# Mutating a nanobody against CcmA

The target is cell shape determination protein CcmA from Burkholderiales.

Target sequence: MFKKLKLGQPSKDQQIDKTVIGQSAVVVGNIVSQDLVQLKGHVVGNIDVNGSPNAQLSVLSQAHVEGDINAQQAVVNGVVMGNIESNGRVELHAGADVKGNISYATMAIEHGAKLYGMMSNNNVEQH

Starting nanobody, numbered sequentially along the chain: DVQLVESGGGLVQPGGSLRLSCAASESTSGLYSRAWYRQGPGEQRELVAVILYDGRILYADSVKGRFTISRDNAKNMVYLLMSNLRPEDTAVYYCNRNENGPWGQGTQVTVSS

Backbone model:
């Protein structure tokens, strides 16, 4: 039986919007999103990807960011020239090359990742 | 953090030319992007030109064909050659990595008869 999809459409037909910045793309300006952002290109500006549990920035191996990142979750495989601030998880994969400081709640670092800066855990006890 | 210092502004008549300079306070390793912005009286700061780390160049529509951005990596200098200047080009010009600051003092360009 074919119901018109409007009648029986399940609530989990939710769309998690995904923004893809292609490899040939250059963004001169800031990116603000509450969903998944996959960056393959070049950004000259700040990136803010927060506001939902699914918010995640992926910086792919060919990508180049010149600015600061504020993200719920960040997965880095490319170049970031700026600071990364996350109240959640930051992953530095083997291709990552970060020049700046990283603030995180949890962190994973693959062999081969490069960081030229300091890492700060948001939950560090003072004593 | 590399501090960037703008210079080369001045008073010029319509149709004139100026070359602005953006000097880094210390040597930068590797390739980088740099952008010029300007802020006119009572206006918001706007992008003028950007030179990307890989050499690609973008211009604001209002300055295409009149302004030329260039880079001298040996001197850690970025330049903005402004030609055929118009009164509406009057602004404080800033150099930065992107639009988010921090901002230097900039260099004043005044185009007036």
């Amino acid at each position: 039986m074919f119901k018109k999809l409007k009648l029986g459409q399940p609530s989990k037909d939710q769309q998690i919007d995904k923004t893809v910045i292609g490899q040939s793309a250059v963004v001169v300006g800031n990116i603000v999103s509450q969903d998944l952002v996959q960056l393959k290109g070049h950004v000259v500006g700040n990136i803010d990807v927060n506001g939902s549990p699914n918010a995640q920035l992926s910086v792919l191996s060919q990508a180049h960011v010149e600015g600061d990142i504020n993200a719920q979750q960040a997965v880095v495989n490319g170049v970031v020239m700026g600071n990364i601030e996350s109240n959640g998880r930051v992953e530095l994969h083997a291709g990552a090359d970060v020049k700046g400081n990283i603030s995180y709640a949890t962190m994973a670092i693959e062999h081969g990742a490069k960081l030229y800066g300091m890492m700060s855990n948001n939950n560090v006890e003072q004593h | 953090d590399v501090q960037l210092v703008e210079s080369g502004g001045g008073l010029v008549q319509p149709g004139g030319s100026l070359r602005l300079s953006c000097a880094a306070s210390e040597s930068t390793s590797g390739l980088y992007s740099r952008a010029w912005y300007r802020q006119g009286p009572g206006e918001q700061r706007e992008l003028v030109a950007v030179i990307l780390y890989d050499g690609r160049i973008l211009y604001a529509d209002s300055v295409k064909g009149r302004f030329t951005i260039s880079r001298d990596n040996a001197k850690n200098m970025v330049y903005l050659l402004m030609s055929n200047l118009r009164p509406e080009d009057t602004a404080v010009y800033y150099c930065n990595r992107n639009e988010n600051g921090p901002w230097g003092q900039g260099t004043q360009v005044t185009v007036s008869s």

All structures and outcomes here come from computation, not experiment.

## S33Y and L52F

With S33Y and L52F, would you predict a stronger or weaker binder? Far weaker.

In the starting design, our first baseline, binder S33 hydrogen-bonds to target E66, and binder L52 rests against target V26 and H42. The variant cannot be placed reliably, perhaps because the larger rings crowd these contacts.

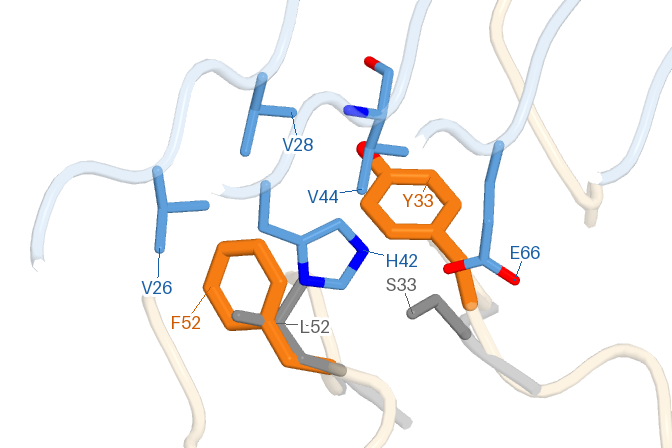
S33Y and L52F overlaid on the baseline pose near target V26, H42 and E66, with old side chains gray, new ones orange and target residues blue. Throughout, dashed lines are the polar contacts of just the one model drawn; some don't hold up in repeat predictions, and the text doesn't count them.

## L58K, N98V and E99Q

If you tried L58K, N98V and E99Q, what would you anticipate for binding? A large predicted decline.

Binder L58 grazes target V26 and V28, while binder N98 and E99 hydrogen-bond to the target's E66 backbone and N30, respectively. No dependable pose emerges after mutation. Valine's side chain cannot hydrogen-bond, which may contribute.

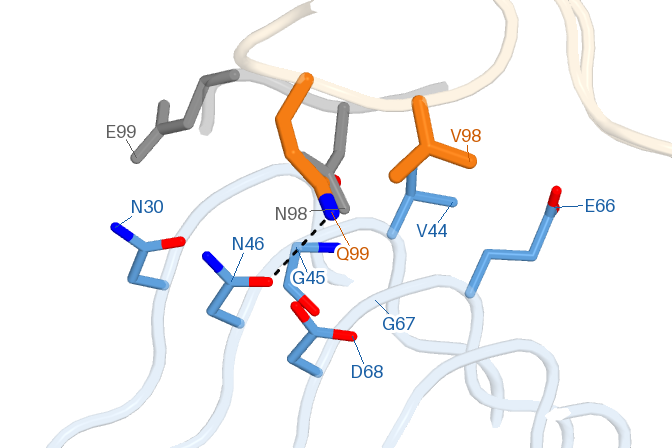
N98V and E99Q near target N30, V44, G45 and E66.

## L31W and G101A

How is predicted binding affected by L31W and G101A? Positively, so this becomes the baseline.

Binder position 31 only brushes target M81 with either residue, and position 101 makes no lasting contact. Elsewhere, binder Y32 settles against target M81, while binder R97 loses its salt bridge to target D68. The benefit may be indirect, and neither mutation can be credited alone.

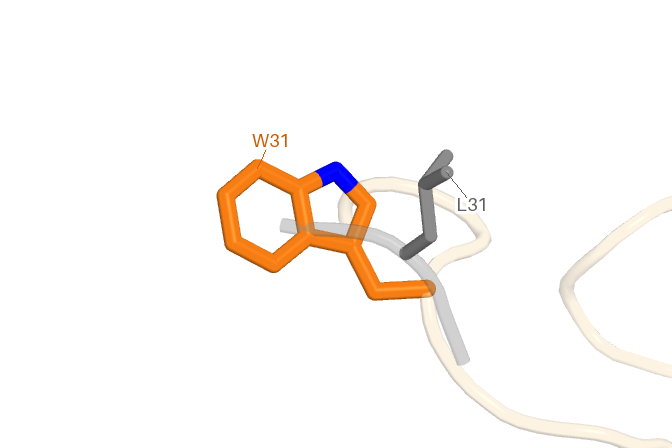
L31W, with no target residue close enough to draw.

## E99K and N100I

Which direction does predicted binding move with E99K and N100I? Sharply downward.

Binder E99 and N100 both hydrogen-bond to target N30, and N100 also bonds to target N46. The variant has no trustworthy pose. Reversing a charge and replacing an amide with a hydrocarbon plausibly disrupts this polar network.

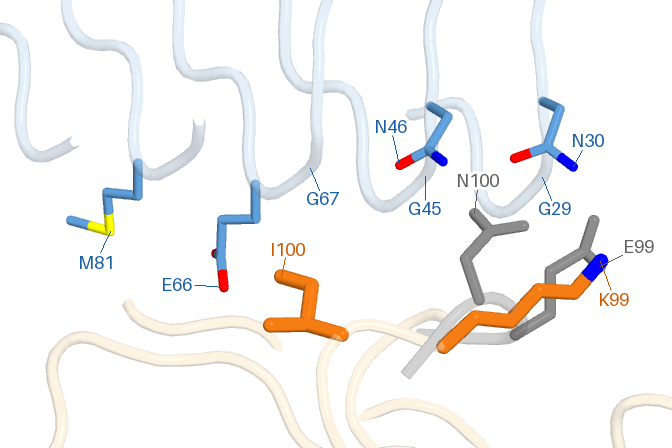
E99K and N100I overlaid on the baseline pose near target N30 and N46.

## D54N, R56I and L58V

Does predicted binding rise after D54N, R56I and L58V? No, it falls steeply.

Binder positions 54 and 56 still skim target H42, and position 58 still packs against target V26. Only R56's faint contacts with target S24 and V26 disappear, which hardly explains so large a drop.

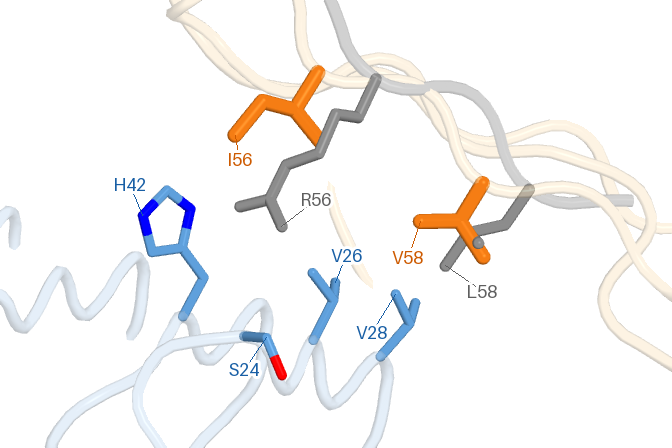
R56I and L58V near target S24, V26 and H42.

## S33A, R56K and E99D

Are S33A, R56K and E99D together expected to enhance or reduce affinity? They are expected to reduce it greatly.

The binding position becomes uncertain. Alanine removes the binder hydroxyl available to target E66, aspartate shortens the reach toward target N30, and lysine replaces an arginine with only glancing contacts. Even conservative mutations may upset hydrogen-bond geometry.

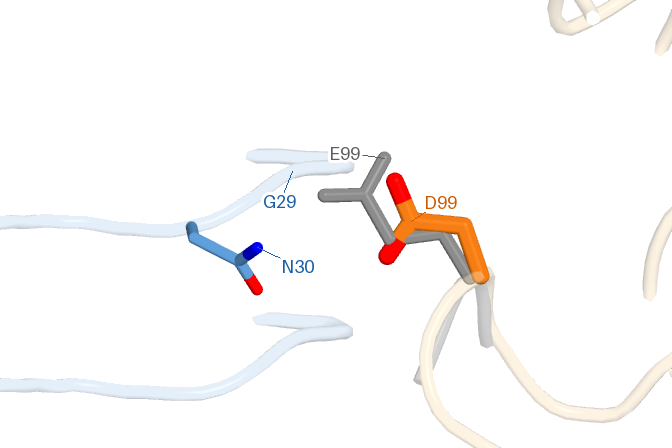
E99D overlaid on the baseline pose near target G29 and N30.

## R97Q and N98D

If R97Q and N98D were made, would you predict a stronger or weaker binder? Weaker.

Binder position 97 stays at the fringe of target V44. Binder D98 keeps N98's packing against target V44 and G45 but loses its hydrogen bond to the E66 backbone, probably because aspartate lacks the amide's hydrogen donor.

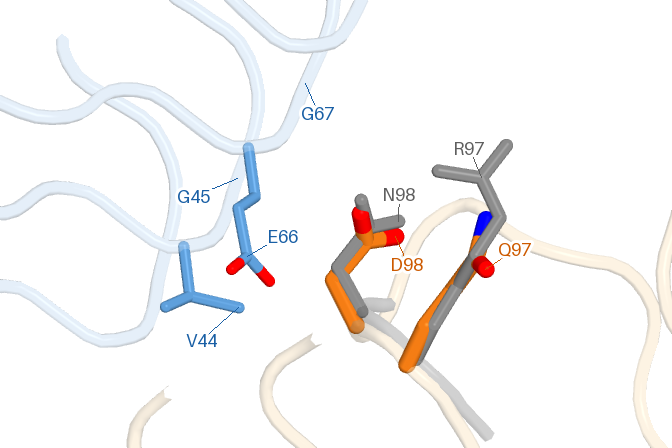
R97Q and N98D near target V44, G45 and E66.

## W31L, I57T and L58A

What outcome for binding would you anticipate from W31L, I57T and L58A? A predicted decline.

Binder position 31 still grazes target M81, and position 57 remains without stable contacts. Alanine at 58 gives up leucine's hydrophobic packing against target V26, a possible cost even though binder V50 gains contact with target V28.

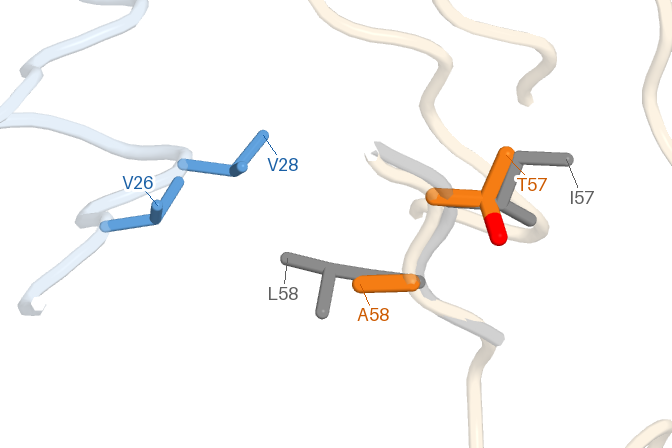
I57T and L58A near target V26 and V28.

## Y32K and R56K

How do Y32K and R56K affect modelled binding? Negatively.

Binder K32 lies against target M81 as Y32 did, and binder K56 packs against target V26, which R56 only brushed. These contacts leave the decline unexplained, though a ring may suit methionine better than a charged chain does.

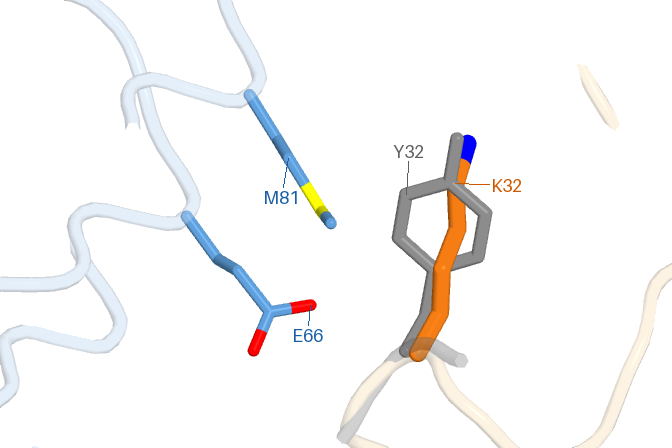
Y32K near target E66 and M81.

## Y32I, S33E and V50F

Which way does computed binding move with Y32I, S33E and V50F? Far downward.

In the baseline, binder Y32 meets target M81, S33 bonds to target E66, and V50 skims target V28. The variant finds no convincing pose. Glutamate could repel target E66, and phenylalanine may be too bulky.

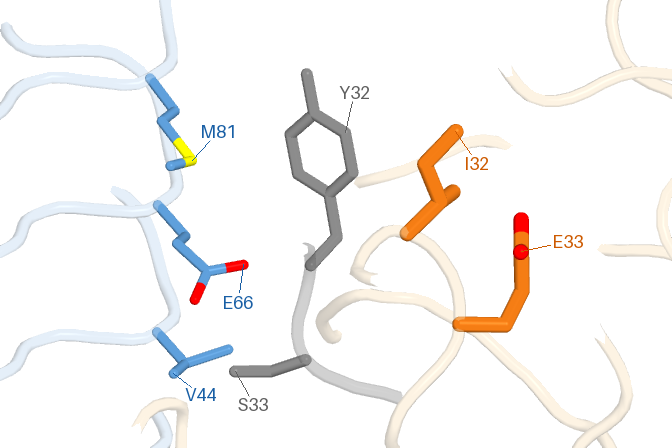
Y32I and S33E overlaid on the baseline pose near target V44, E66 and M81.

## Y53L and E99A

Does modelled binding rise after Y53L and E99A? No, it falls a long way.

The binder loses the ring that lay against target H42 and H64 and the carboxylate that bonded to target N30. No reliable pose remains, and either loss could contribute.

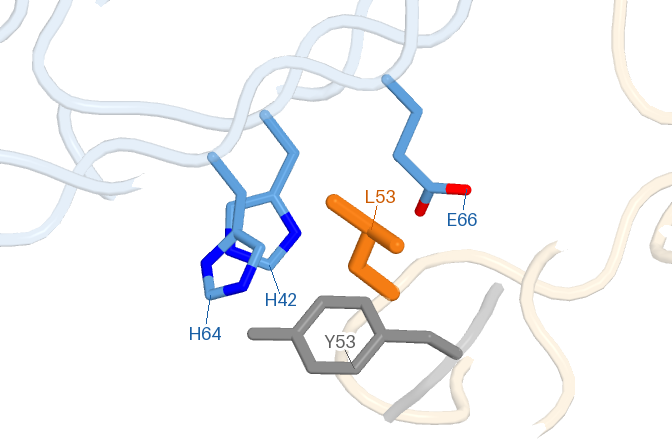
Y53L overlaid on the baseline pose near target H42, H64 and E66.

## N98E and E99F

Is the pair N98E and E99F expected to be affinity-enhancing or affinity-reducing? Strongly reducing, by prediction.

Neither new side chain can reproduce its predecessor's hydrogen bonding, to the target's E66 backbone or N30, and both are larger. That may be why the variant's placement is unresolved.

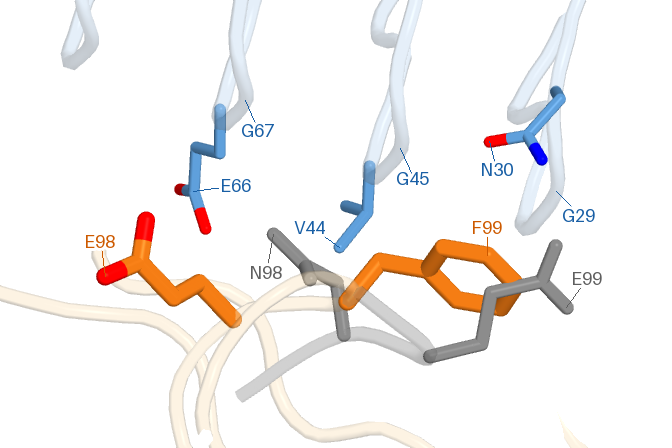
N98E and E99F near target N30, V44, G45 and E66.

## S33R, Y53Q and E99P

With S33R, Y53Q and E99P, would you call the modelled binder stronger or weaker? Much weaker.

The original binder residues engage target E66, H42, H64 and N30, but the variant yields no credible pose. Although arginine complements E66 in charge, it may not fit where serine did.

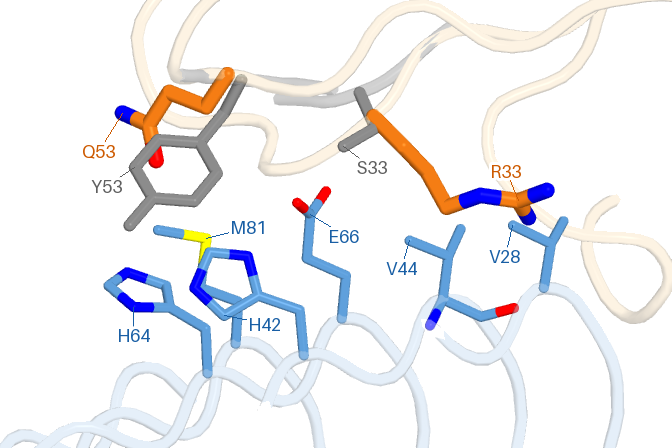
S33R and Y53Q overlaid on the baseline pose near target H42, H64 and E66.

## Y53F, D54F and N100D

If you tried Y53F, D54F and N100D, what would you anticipate for binding? A steep predicted decline.

Binder Y53 packs against target H42 and H64, D54 grazes that same H42, and N100 bonds to target N30 and N46. With no secure pose, new contacts are unknown. Losing the amide donor at 100 is one possible cause.

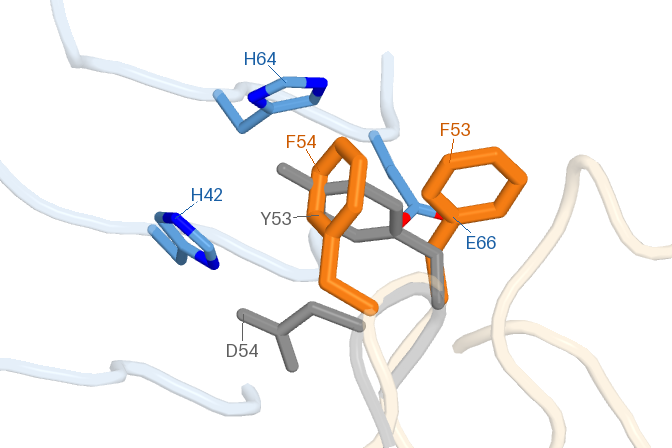
Y53F and D54F overlaid on the baseline pose near target H42 and H64.

## S29A and Y53N

How is computed binding affected by S29A and Y53N? Positively, and both join the baseline.

Binder position 29 has no persistent contact before or after. Binder N53 trades tyrosine's packing against target H42 and H64 for a hydrogen bond to target E66. An amide donor suits that carboxylate and may explain the gain, though S29A could contribute.

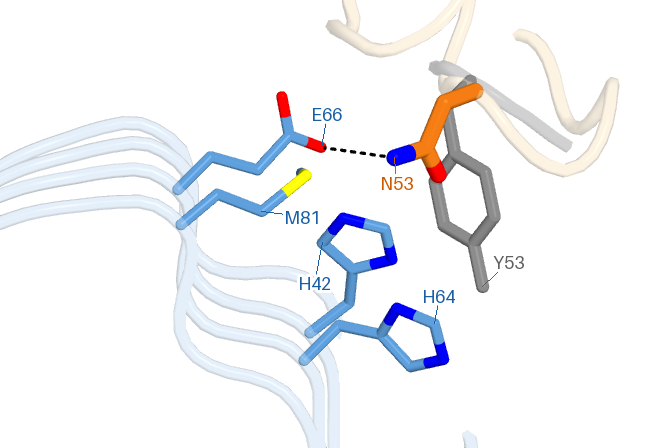
Y53N near target H42, H64 and E66.

## N53Y and E99P

Where does predicted binding move with N53Y and E99P? Downward.

Binder Y53 returns to target H42 and H64, while binder P99 leans on target V44 and G45, and binder N98 loses its G45 contact. The hydrogen bonds from 53 to target E66 and from 99 to target N30 vanish, and the new packing apparently fails to compensate.

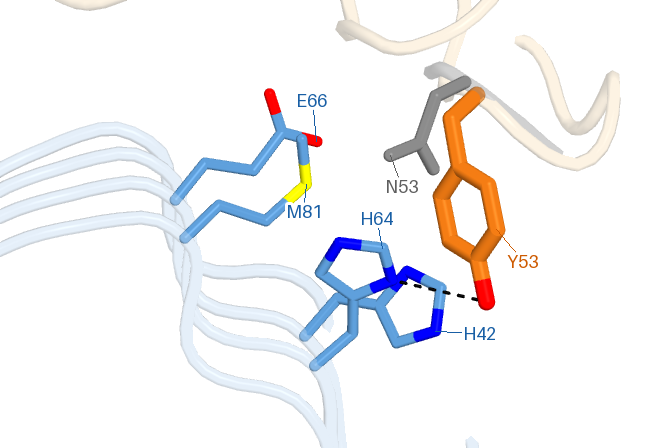
N53Y near target H42, H64 and E66.

## W31L, R34I and L52V

Does computed binding rise after W31L, R34I and L52V? Yes, it rises, and the variant becomes the baseline.

Binder W31 had come to rest against target K99, whereas L31 only brushes target E66 and M81. Binder position 34 makes no lasting contact either way, and V52 preserves leucine's packing against target V26 and H42. Binder R56 gains a hydrogen bond to the target's S24 backbone, suggesting a subtle repositioning that cannot be assigned to one mutation.

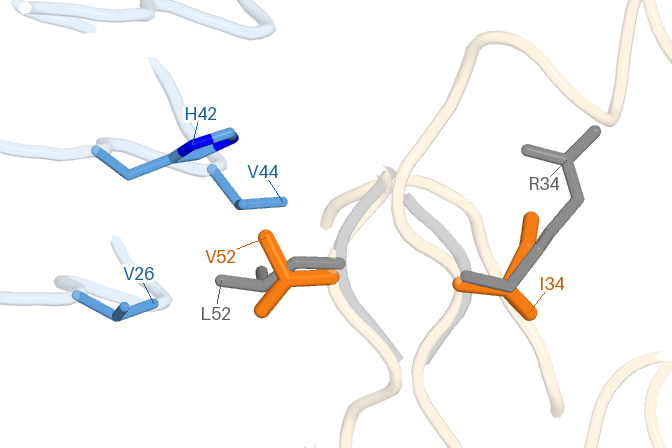
R34I and L52V near target V26, H42 and V44.

## The resulting design

The best design carries S29A, R34I, L52V, Y53N and G101A, with position 31 back to leucine. It is predicted to bind far better than the start, and its interface is modelled with confidence.

Final sequence: DVQLVESGGGLVQPGGSLRLSCAASESTAGLYSIAWYRQGPGEQRELVAVIVNDGRILYADSVKGRFTISRDNAKNMVYLLMSNLRPEDTAVYYCNRNENAPWGQGTQVTVSS

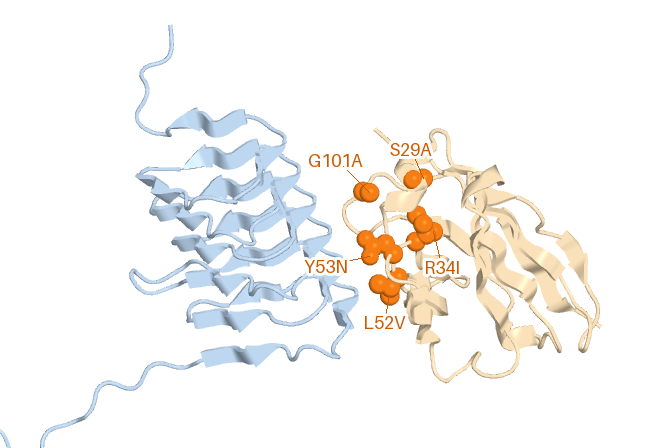
The final complex, with the target pale blue, the binder pale orange and side chains that differ from the start as orange spheres.

## What CcmA wants from a binder

The predictions favor compact hydrogen-bonding residues at binder S33 and N53, facing target E66. They also favor keeping binder N98 against target V44 and G45, E99 bonded to target N30, and N100 bonded to target N30 and N46.

Around these polar contacts, they favor moderately sized hydrophobic residues: binder L47 and V50 on target V28, and binder V52 and L58 on target V26. Binder Y32 supplies a ring for target M81, and binder R56 a donor for the target's S24 backbone.

The predictions discourage bulk or charge at binder position 33, shortening L58, and trading hydrogen bonds for packing. Every variant that altered binder position 33, 98, 99 or 100 fared worse, though mutations always came in groups, so each position's role remains an inference.